# Fitting a helix to a chromate resistance protein

How can a binder cover greasy side chains while accommodating the charges beside them? This site on a chromate resistance protein from the Terrabacteria group poses that problem, mixing aromatic and aliphatic residues with acidic and basic ones.

Target: MLFAGRWCADPPHHHDMAVWEKTEVKWVTRQRPKTDRIACPWLIRRFIDPAADILYVPHDQVLATADRYGAHSFDAPGAEYTHRAAKCSFEVLLEEFGLSRDPALVRLAAIVHAADVADDLHTDPLGAGLLAIGEGGLAVESDDLRLLEKGSFIYDALYAWCQQAVAPPSQSATGDV

Starting minibinder, 65 residues: NMTEEEKIREEINRPLRRIKRKLTRILLKTKVDLSVSSSPKEREELKRKIEKVQKLIEEVKSLIQ

A model of the two together, with the target as the first chain:
Amino acid sequence: MLFAGRWCADPPHHHDMAVWEKTEVKWVTRQRPKTDRIACPWLIRRFIDPAADILYVPHDQVLATADRYGAHSFDAPGAEYTHRAAKCSFEVLLEEFGLSRDPALVRLAAIVHAADVADDLHTDPLGAGLLAIGEGGLAVESDDLRLLEKGSFIYDALYAWCQQAVAPPSQSATGDV
Amino acid sequence: NMTEEEKIREEINRPLRRIKRKLTRILLKTKVDLSVSSSPKEREELKRKIEKVQKLIEEVKSLIQ
Repeated sequence: MLFAGRWCADPPHHHDMAVWEKTEVKWVTRQRPKTDRIACPWLIRRFIDPAADILYVPHDQVLATADRYGAHSFDAPGAEYTHRAAKCSFEVLLEEFGLSRDPALVRLAAIVHAADVADDLHTDPLGAGLLAIGEGGLAVESDDLRLLEKGSFIYDALYAWCQQAVAPPSQSATGDV
Repeated sequence: NMTEEEKIREEINRPLRRIKRKLTRILLKTKVDLSVSSSPKEREELKRKIEKVQKLIEEVKSLIQ
């Protein structure tokens, strides 16, 4: 069972390290993350851009910061990756990067959606719990990057739970064991 | 003229930053596609695309003043 970010091969050659250095990309969103603004950077770092540099800025500075640094913006009004119709920003990122092929990420996306979209809170039994964790995190951690670091363990654990929840059951002979 | 030079620099840099962002999106998506591809022909094509896009990103970075 593979968990995102739980393993890495440490290659012996400098060429592999140069590739990592060249993918340092900035991603920017609104400060004081609760649900989507923790889930999205978790997804980015585990599946899209392991070297991602995450910037949390005041609400009205997201697009200007993106323009100034050539950064990718998410989960803010007018951002490159943000809510579209009935989808939260996490779901938009899954689609844009073709990650919906991972059924554990689709399962996780239902939980994030329920926690992030108030009218849909009860569409997943884990939504209220994840929302409570997000709200509580803001109360106990004032540094947004430290909050992301701590929240990333929660999403690692929740993704692992989703992997087991969607895994095929052990095969047994129907009616003849 | 420092002020005129600064205006010309921003007029050049802004579109270059936009191009770099688009190339970086292509690079990141291509790396995700490679991570899930099992076709040897497709994997070889994706690796070449990564190398080409990385080169273009470095060229654009070098033009940003």

All structures and binding effects here are computed, not measured. Each design edits the best binder so far, called the template, and is compared with it.

## 1. p.Val36Phe

Binder Val36, on the first helix, rests against target Arg101. Which way does predicted affinity move with phenylalanine here?

Result: Upward, and this becomes the template. The ring keeps Arg101 and reaches target Leu99 and Asp102, probably covering surface that valine cannot.

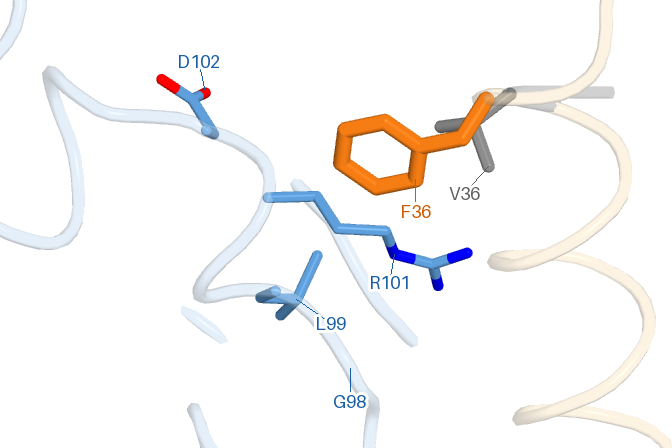
The p.Val36Phe edit near target Leu99, Arg101 and Asp102, with the old side chain gray, the new orange and target residues blue. These views use one predicted model apiece and draw its polar contacts as dashes; the text follows the consensus of the predictions, so the two can differ.

## 2. p.Leu28Ile + p.Lys61Met

Binder Leu28 touches target Trp27, Ile48 and Asp49; Lys61, on the binder's second helix, has no steady partner. Is this pair's predicted effect enhancing, neutral or detrimental?

Result: Strongly detrimental. Ile28 gains target Phe97 but loses Trp27 and Asp49, while Met61 grazes target Lys22. Branching nearer the backbone may fit poorly at 28, though neither edit is isolated.

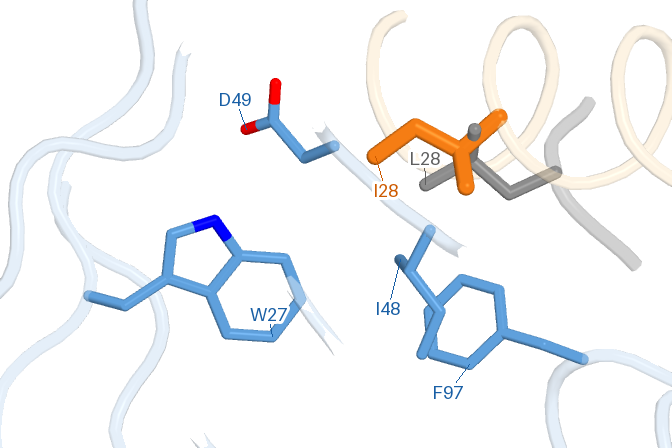
The p.Leu28Ile edit near target Trp27, Ile48, Asp49 and Phe97.

## 3. p.Phe36Lys

Binder Phe36 covers target Leu99, Arg101 and Asp102. Up, down or flat: where does lysine take modelled binding?

Result: Far down. Lys36 merely brushes Arg101, so the edit probably sacrifices packing while bringing like charges together.

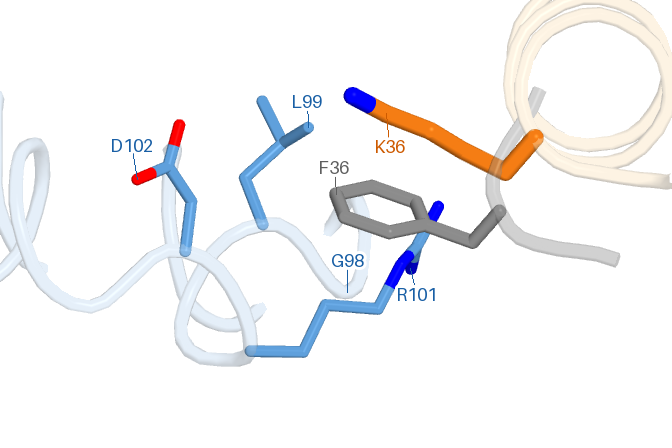
The p.Phe36Lys edit near target Leu99, Arg101 and Asp102.

## 4. p.Lys29Arg

Binder Lys29 lies against target Phe97, near the similarly charged Arg101. Where does arginine move predicted affinity?

Result: Essentially nowhere, so the template stays. Arg29 adds a hydrogen bond to the backbone of target Glu96, but its charge and packing partner are unchanged, which may explain the tie.

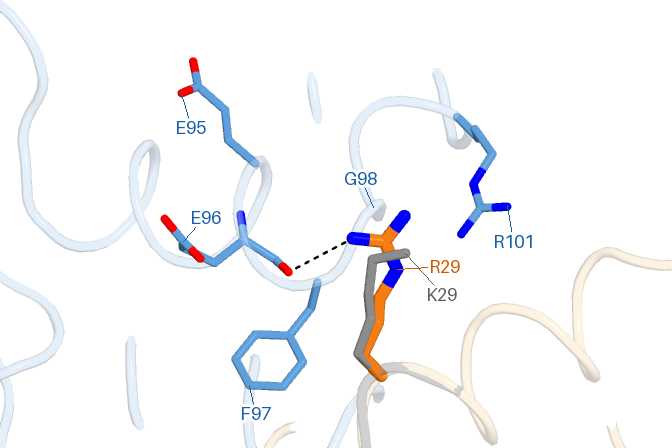
The p.Lys29Arg edit near target Glu96, Phe97 and Arg101.

## 5. p.Lys29Arg + p.Val32Ile

Binder Lys29 and Val32 touch target Phe97 and Leu99, respectively. How would you classify this pair's computed effect?

Result: About neutral. Arg29 again bonds to target Glu96, and Ile32 adds target Ile48 and Phe97. Binder Phe36 loses target Asp102, perhaps offsetting those gains.

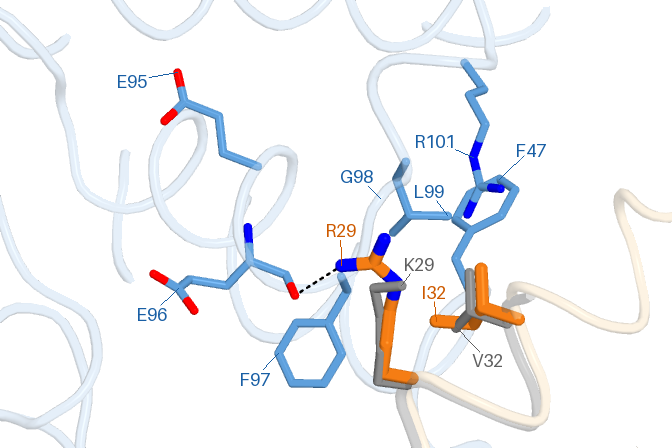
The p.Lys29Arg + p.Val32Ile edits near target Glu96, Phe97 and Leu99.

## 6. p.Asp33Tyr

Binder Asp33 forms a salt bridge with target Arg101. With tyrosine, is predicted binding up, down or flat?

Result: Down. Tyr33 only skims target Phe97, Gly98 and Arg101, apparently a poor exchange for a charge pair.

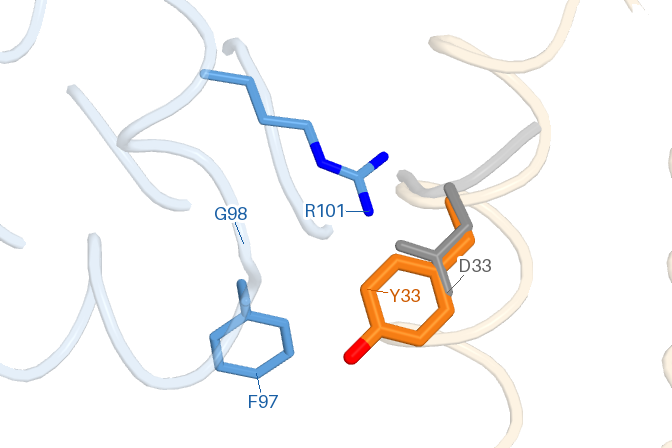
The p.Asp33Tyr edit near target Phe97, Gly98 and Arg101.

## 7. p.Lys20Phe + p.Leu28Phe

Binder Lys20 has no steady partner, while Leu28 meets target Trp27, Ile48 and Asp49. Which way do two phenylalanines move predicted affinity?

Result: Upward, and both join the template. Phe28 keeps leucine's partners and adds target Val25 and Phe97. Phe20 meets target Gly70, and binder Arg21 gains a backbone hydrogen bond with target His72. Fuller hydrophobic packing is a plausible cause, but the credit belongs to the pair.

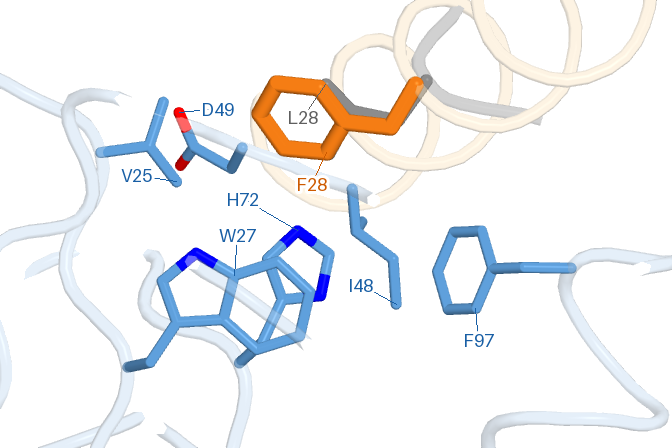
The p.Leu28Phe edit near target Val25, Trp27, Ile48 and Phe97.

## 8. p.Thr24Leu + p.Phe36Gln

Binder Thr24 touches target Val25 and hydrogen-bonds to His72; binder Phe36 covers target Leu99, Arg101 and Asp102. Is the modelled effect enhancing, neutral or detrimental?

Result: Strongly detrimental. Leu24 keeps only Val25, and Gln36 only Arg101. Losing the hydroxyl, the ring or both could be responsible.

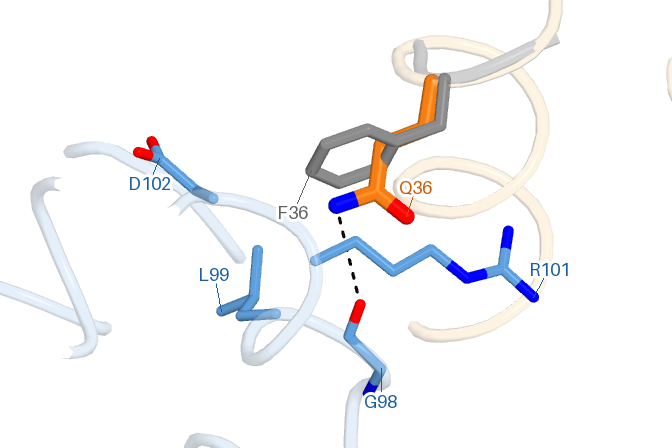
The p.Phe36Gln edit near target Leu99, Arg101 and Asp102.

## 9. p.Arg18Asn

Binder Arg18 just reaches target Asp67. Up, down or flat: what does asparagine do to computed binding?

Result: Roughly flat, and the template stands. Asn18 has no steady partner, suggesting that the glancing contact contributes little.

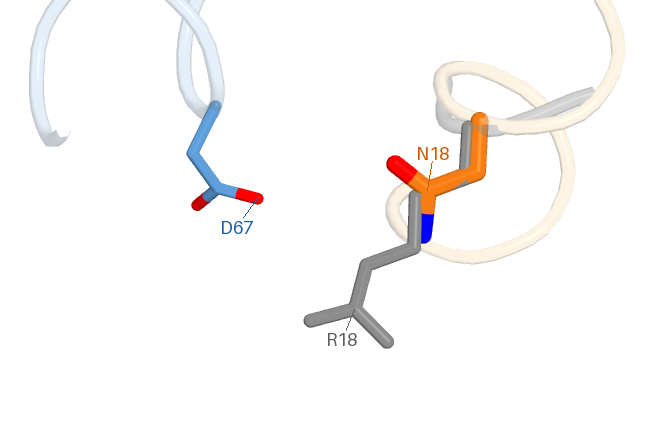
The p.Arg18Asn edit near target Asp67.

## 10. p.Arg18Pro + p.Lys29Ser

Binder Arg18 grazes target Asp67, and binder Lys29 leans on target Phe97. Where does predicted affinity go?

Result: Downward. Pro18 makes no steady contact, Ser29 hardly reaches Phe97, and binder Arg14 loses its salt bridge with Asp67. Proline may disturb the helix, or serine may be too short.

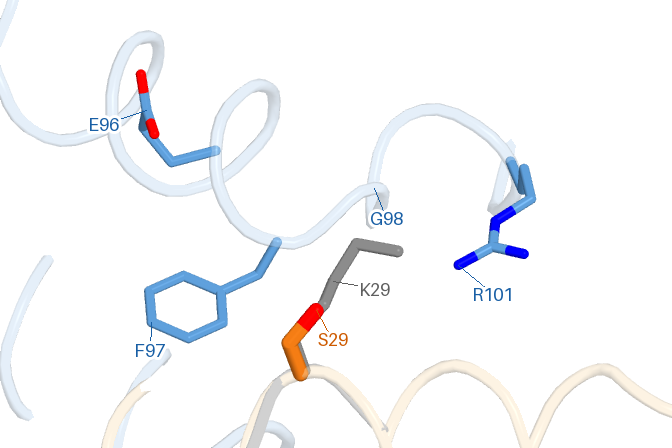
The p.Lys29Ser edit near target Glu96, Phe97 and Arg101.

## 11. p.Arg21Tyr + p.Val32Leu

Binder Arg21 runs along target Gly70, Ala71 and His72 and pairs with Glu80; binder Val32 touches target Leu99. How would you classify the predicted effect?

Result: Strongly detrimental. Tyr21 keeps the backbone bond to His72 and touches Glu80, but forms no salt bridge. Leu32 adds target Ile48 and Phe97. The lost charge is a reasonable suspect, although leucine may contribute.

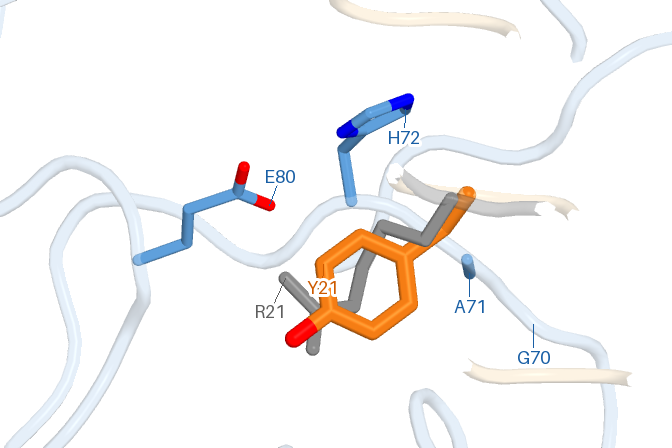
The p.Arg21Tyr edit near target Gly70, Ala71, His72 and Glu80.

## 12. p.Arg25Leu + p.Lys61Trp

Binder Arg25 rests on target Phe97, and binder Lys61 brushes target Lys22 and Thr23. Is modelled binding up, down or flat?

Result: Down. Leu25 still meets Phe97, while Trp61 finds no steady partner. The binder shifts, and its Arg21 loses the backbone bond to target His72. The contacts do not reveal which edit is responsible.

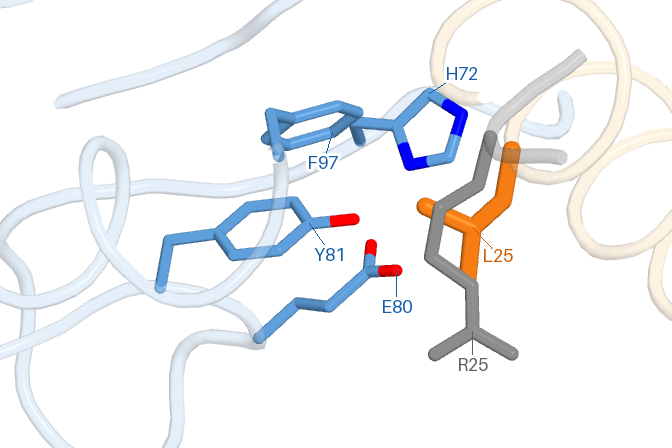
The p.Arg25Leu edit near target Glu80, Tyr81 and Phe97.

## 13. p.Ile64Tyr

Ile64 sits in the binder's terminal loop without steady target contact. Which way does tyrosine move predicted affinity?

Result: It stays about level, and the edit is not kept. Tyr64 also lacks a partner, probably lying too far from the interface to matter.

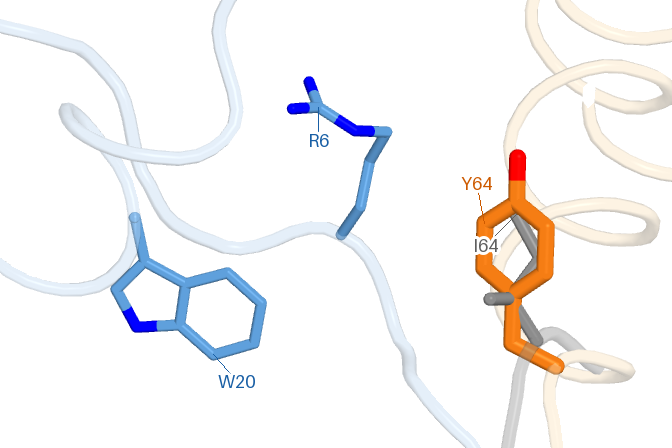
The p.Ile64Tyr edit with target Arg6 and Trp20.

## 14. p.Arg14Asn + p.Val32Phe

Binder Arg14 forms a salt bridge with target Asp67, and binder Val32 meets target Leu99. Is the computed effect enhancing, neutral or detrimental?

Result: Strongly detrimental. Asn14 loses contact, Phe32 meets target Gly98, Leu99 and Arg101, and the binder repositions. Its Arg17 also loses a salt bridge with Asp67. The missing charge, the bulky ring or both may unseat the helix.

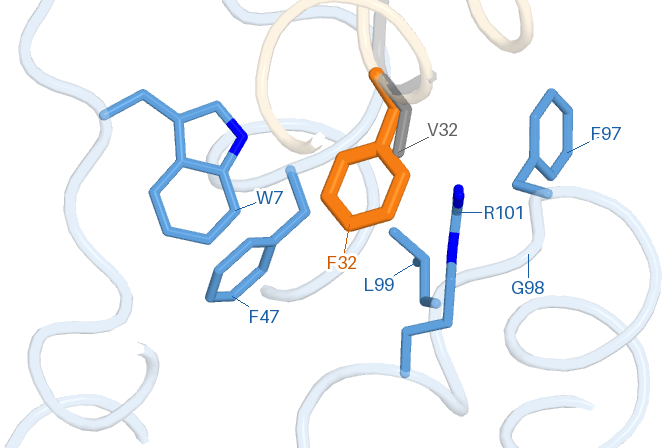
The p.Val32Phe edit near target Gly98, Leu99 and Arg101, with the old binder overlaid on the new pose.

## 15. p.Thr24Gln + p.Phe28Leu

Binder Thr24 engages target Val25 and His72; binder Phe28 nestles among target Val25, Trp27, Ile48, Asp49 and Phe97. Up, down or flat for predicted binding?

Result: Down. Gln24 keeps Val25 but loses the His72 hydrogen bond, and Leu28 gives up Val25 and Phe97. Either loss could matter.

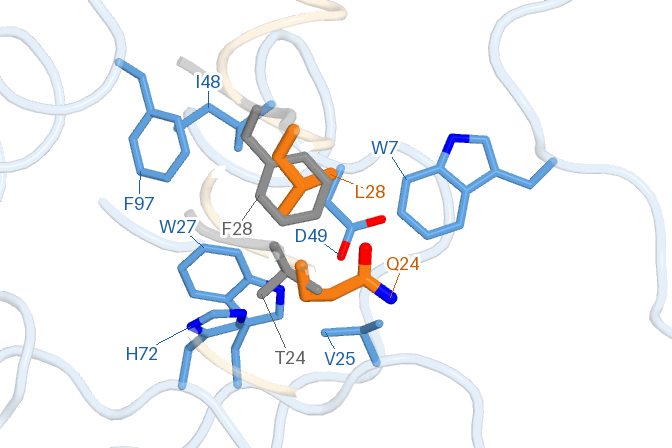
The p.Thr24Gln + p.Phe28Leu edits near target Val25, Trp27, His72 and Phe97.

## 16. p.Val32Ile

Binder Val32 touches target Leu99. Where does one extra carbon move predicted affinity?

Result: Essentially nowhere, so valine stays. Ile32 adds target Ile48 and Phe97, while binder Phe36 loses target Leu99 and Asp102. These neighbours, one helical turn apart, may compete for space.

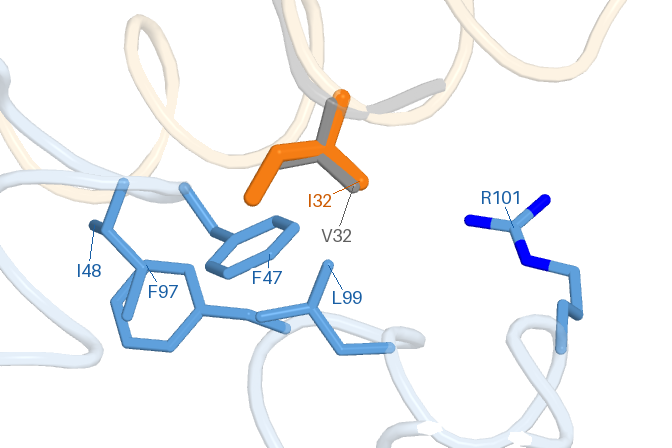
The p.Val32Ile edit near target Ile48, Phe97 and Leu99.

## What does this target want?

Design 7 is the overall best, carrying p.Lys20Phe + p.Leu28Phe + p.Phe36's parent edit, p.Val36Phe. It is predicted to bind far better than the start, with a confidently modelled interface.

Final sequence: NMTEEEKIREEINRPLRRIFRKLTRILFKTKVDLSFSSSPKEREELKRKIEKVQKLIEEVKSLIQ

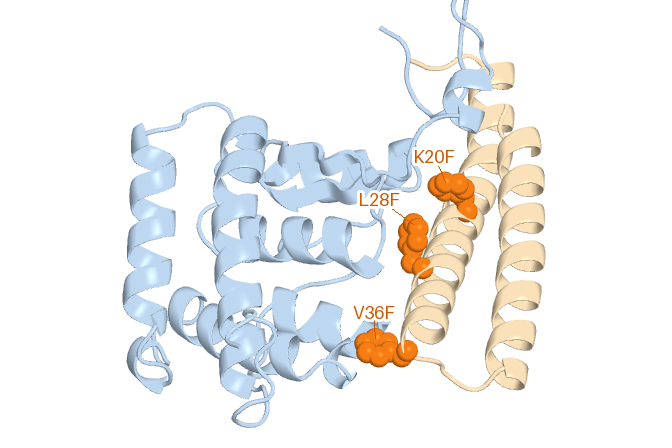
The final complex, with the target pale blue, the binder pale orange and side chains that differ from the start as orange spheres.

The predictions favor aromatic packing along the binder's first helix. The clearest case is Phe36, against target Leu99, Arg101 and Asp102, where valine and lysine both fare worse. Binder Phe28 fills the patch around target Trp27, Ile48 and Phe97, though its gain comes jointly with Phe20. At binder position 32, valine or isoleucine suffices.

They also favor keeping the surrounding polar partners, most directly the acidic binder Asp33 opposite target Arg101. Paired edits suggest retaining binder Arg14 for target Asp67, binder Arg21 for target Glu80, and the hydroxyl of binder Thr24 for target His72. Binder Arg17 also pairs with Asp67 but is never edited.

What do the predictions discourage? Avoid giving up the ring at binder position 36 or trading salt bridges for bulk. More tentatively, avoid isoleucine at 28, leucine or phenylalanine at 32, and proline within the helix.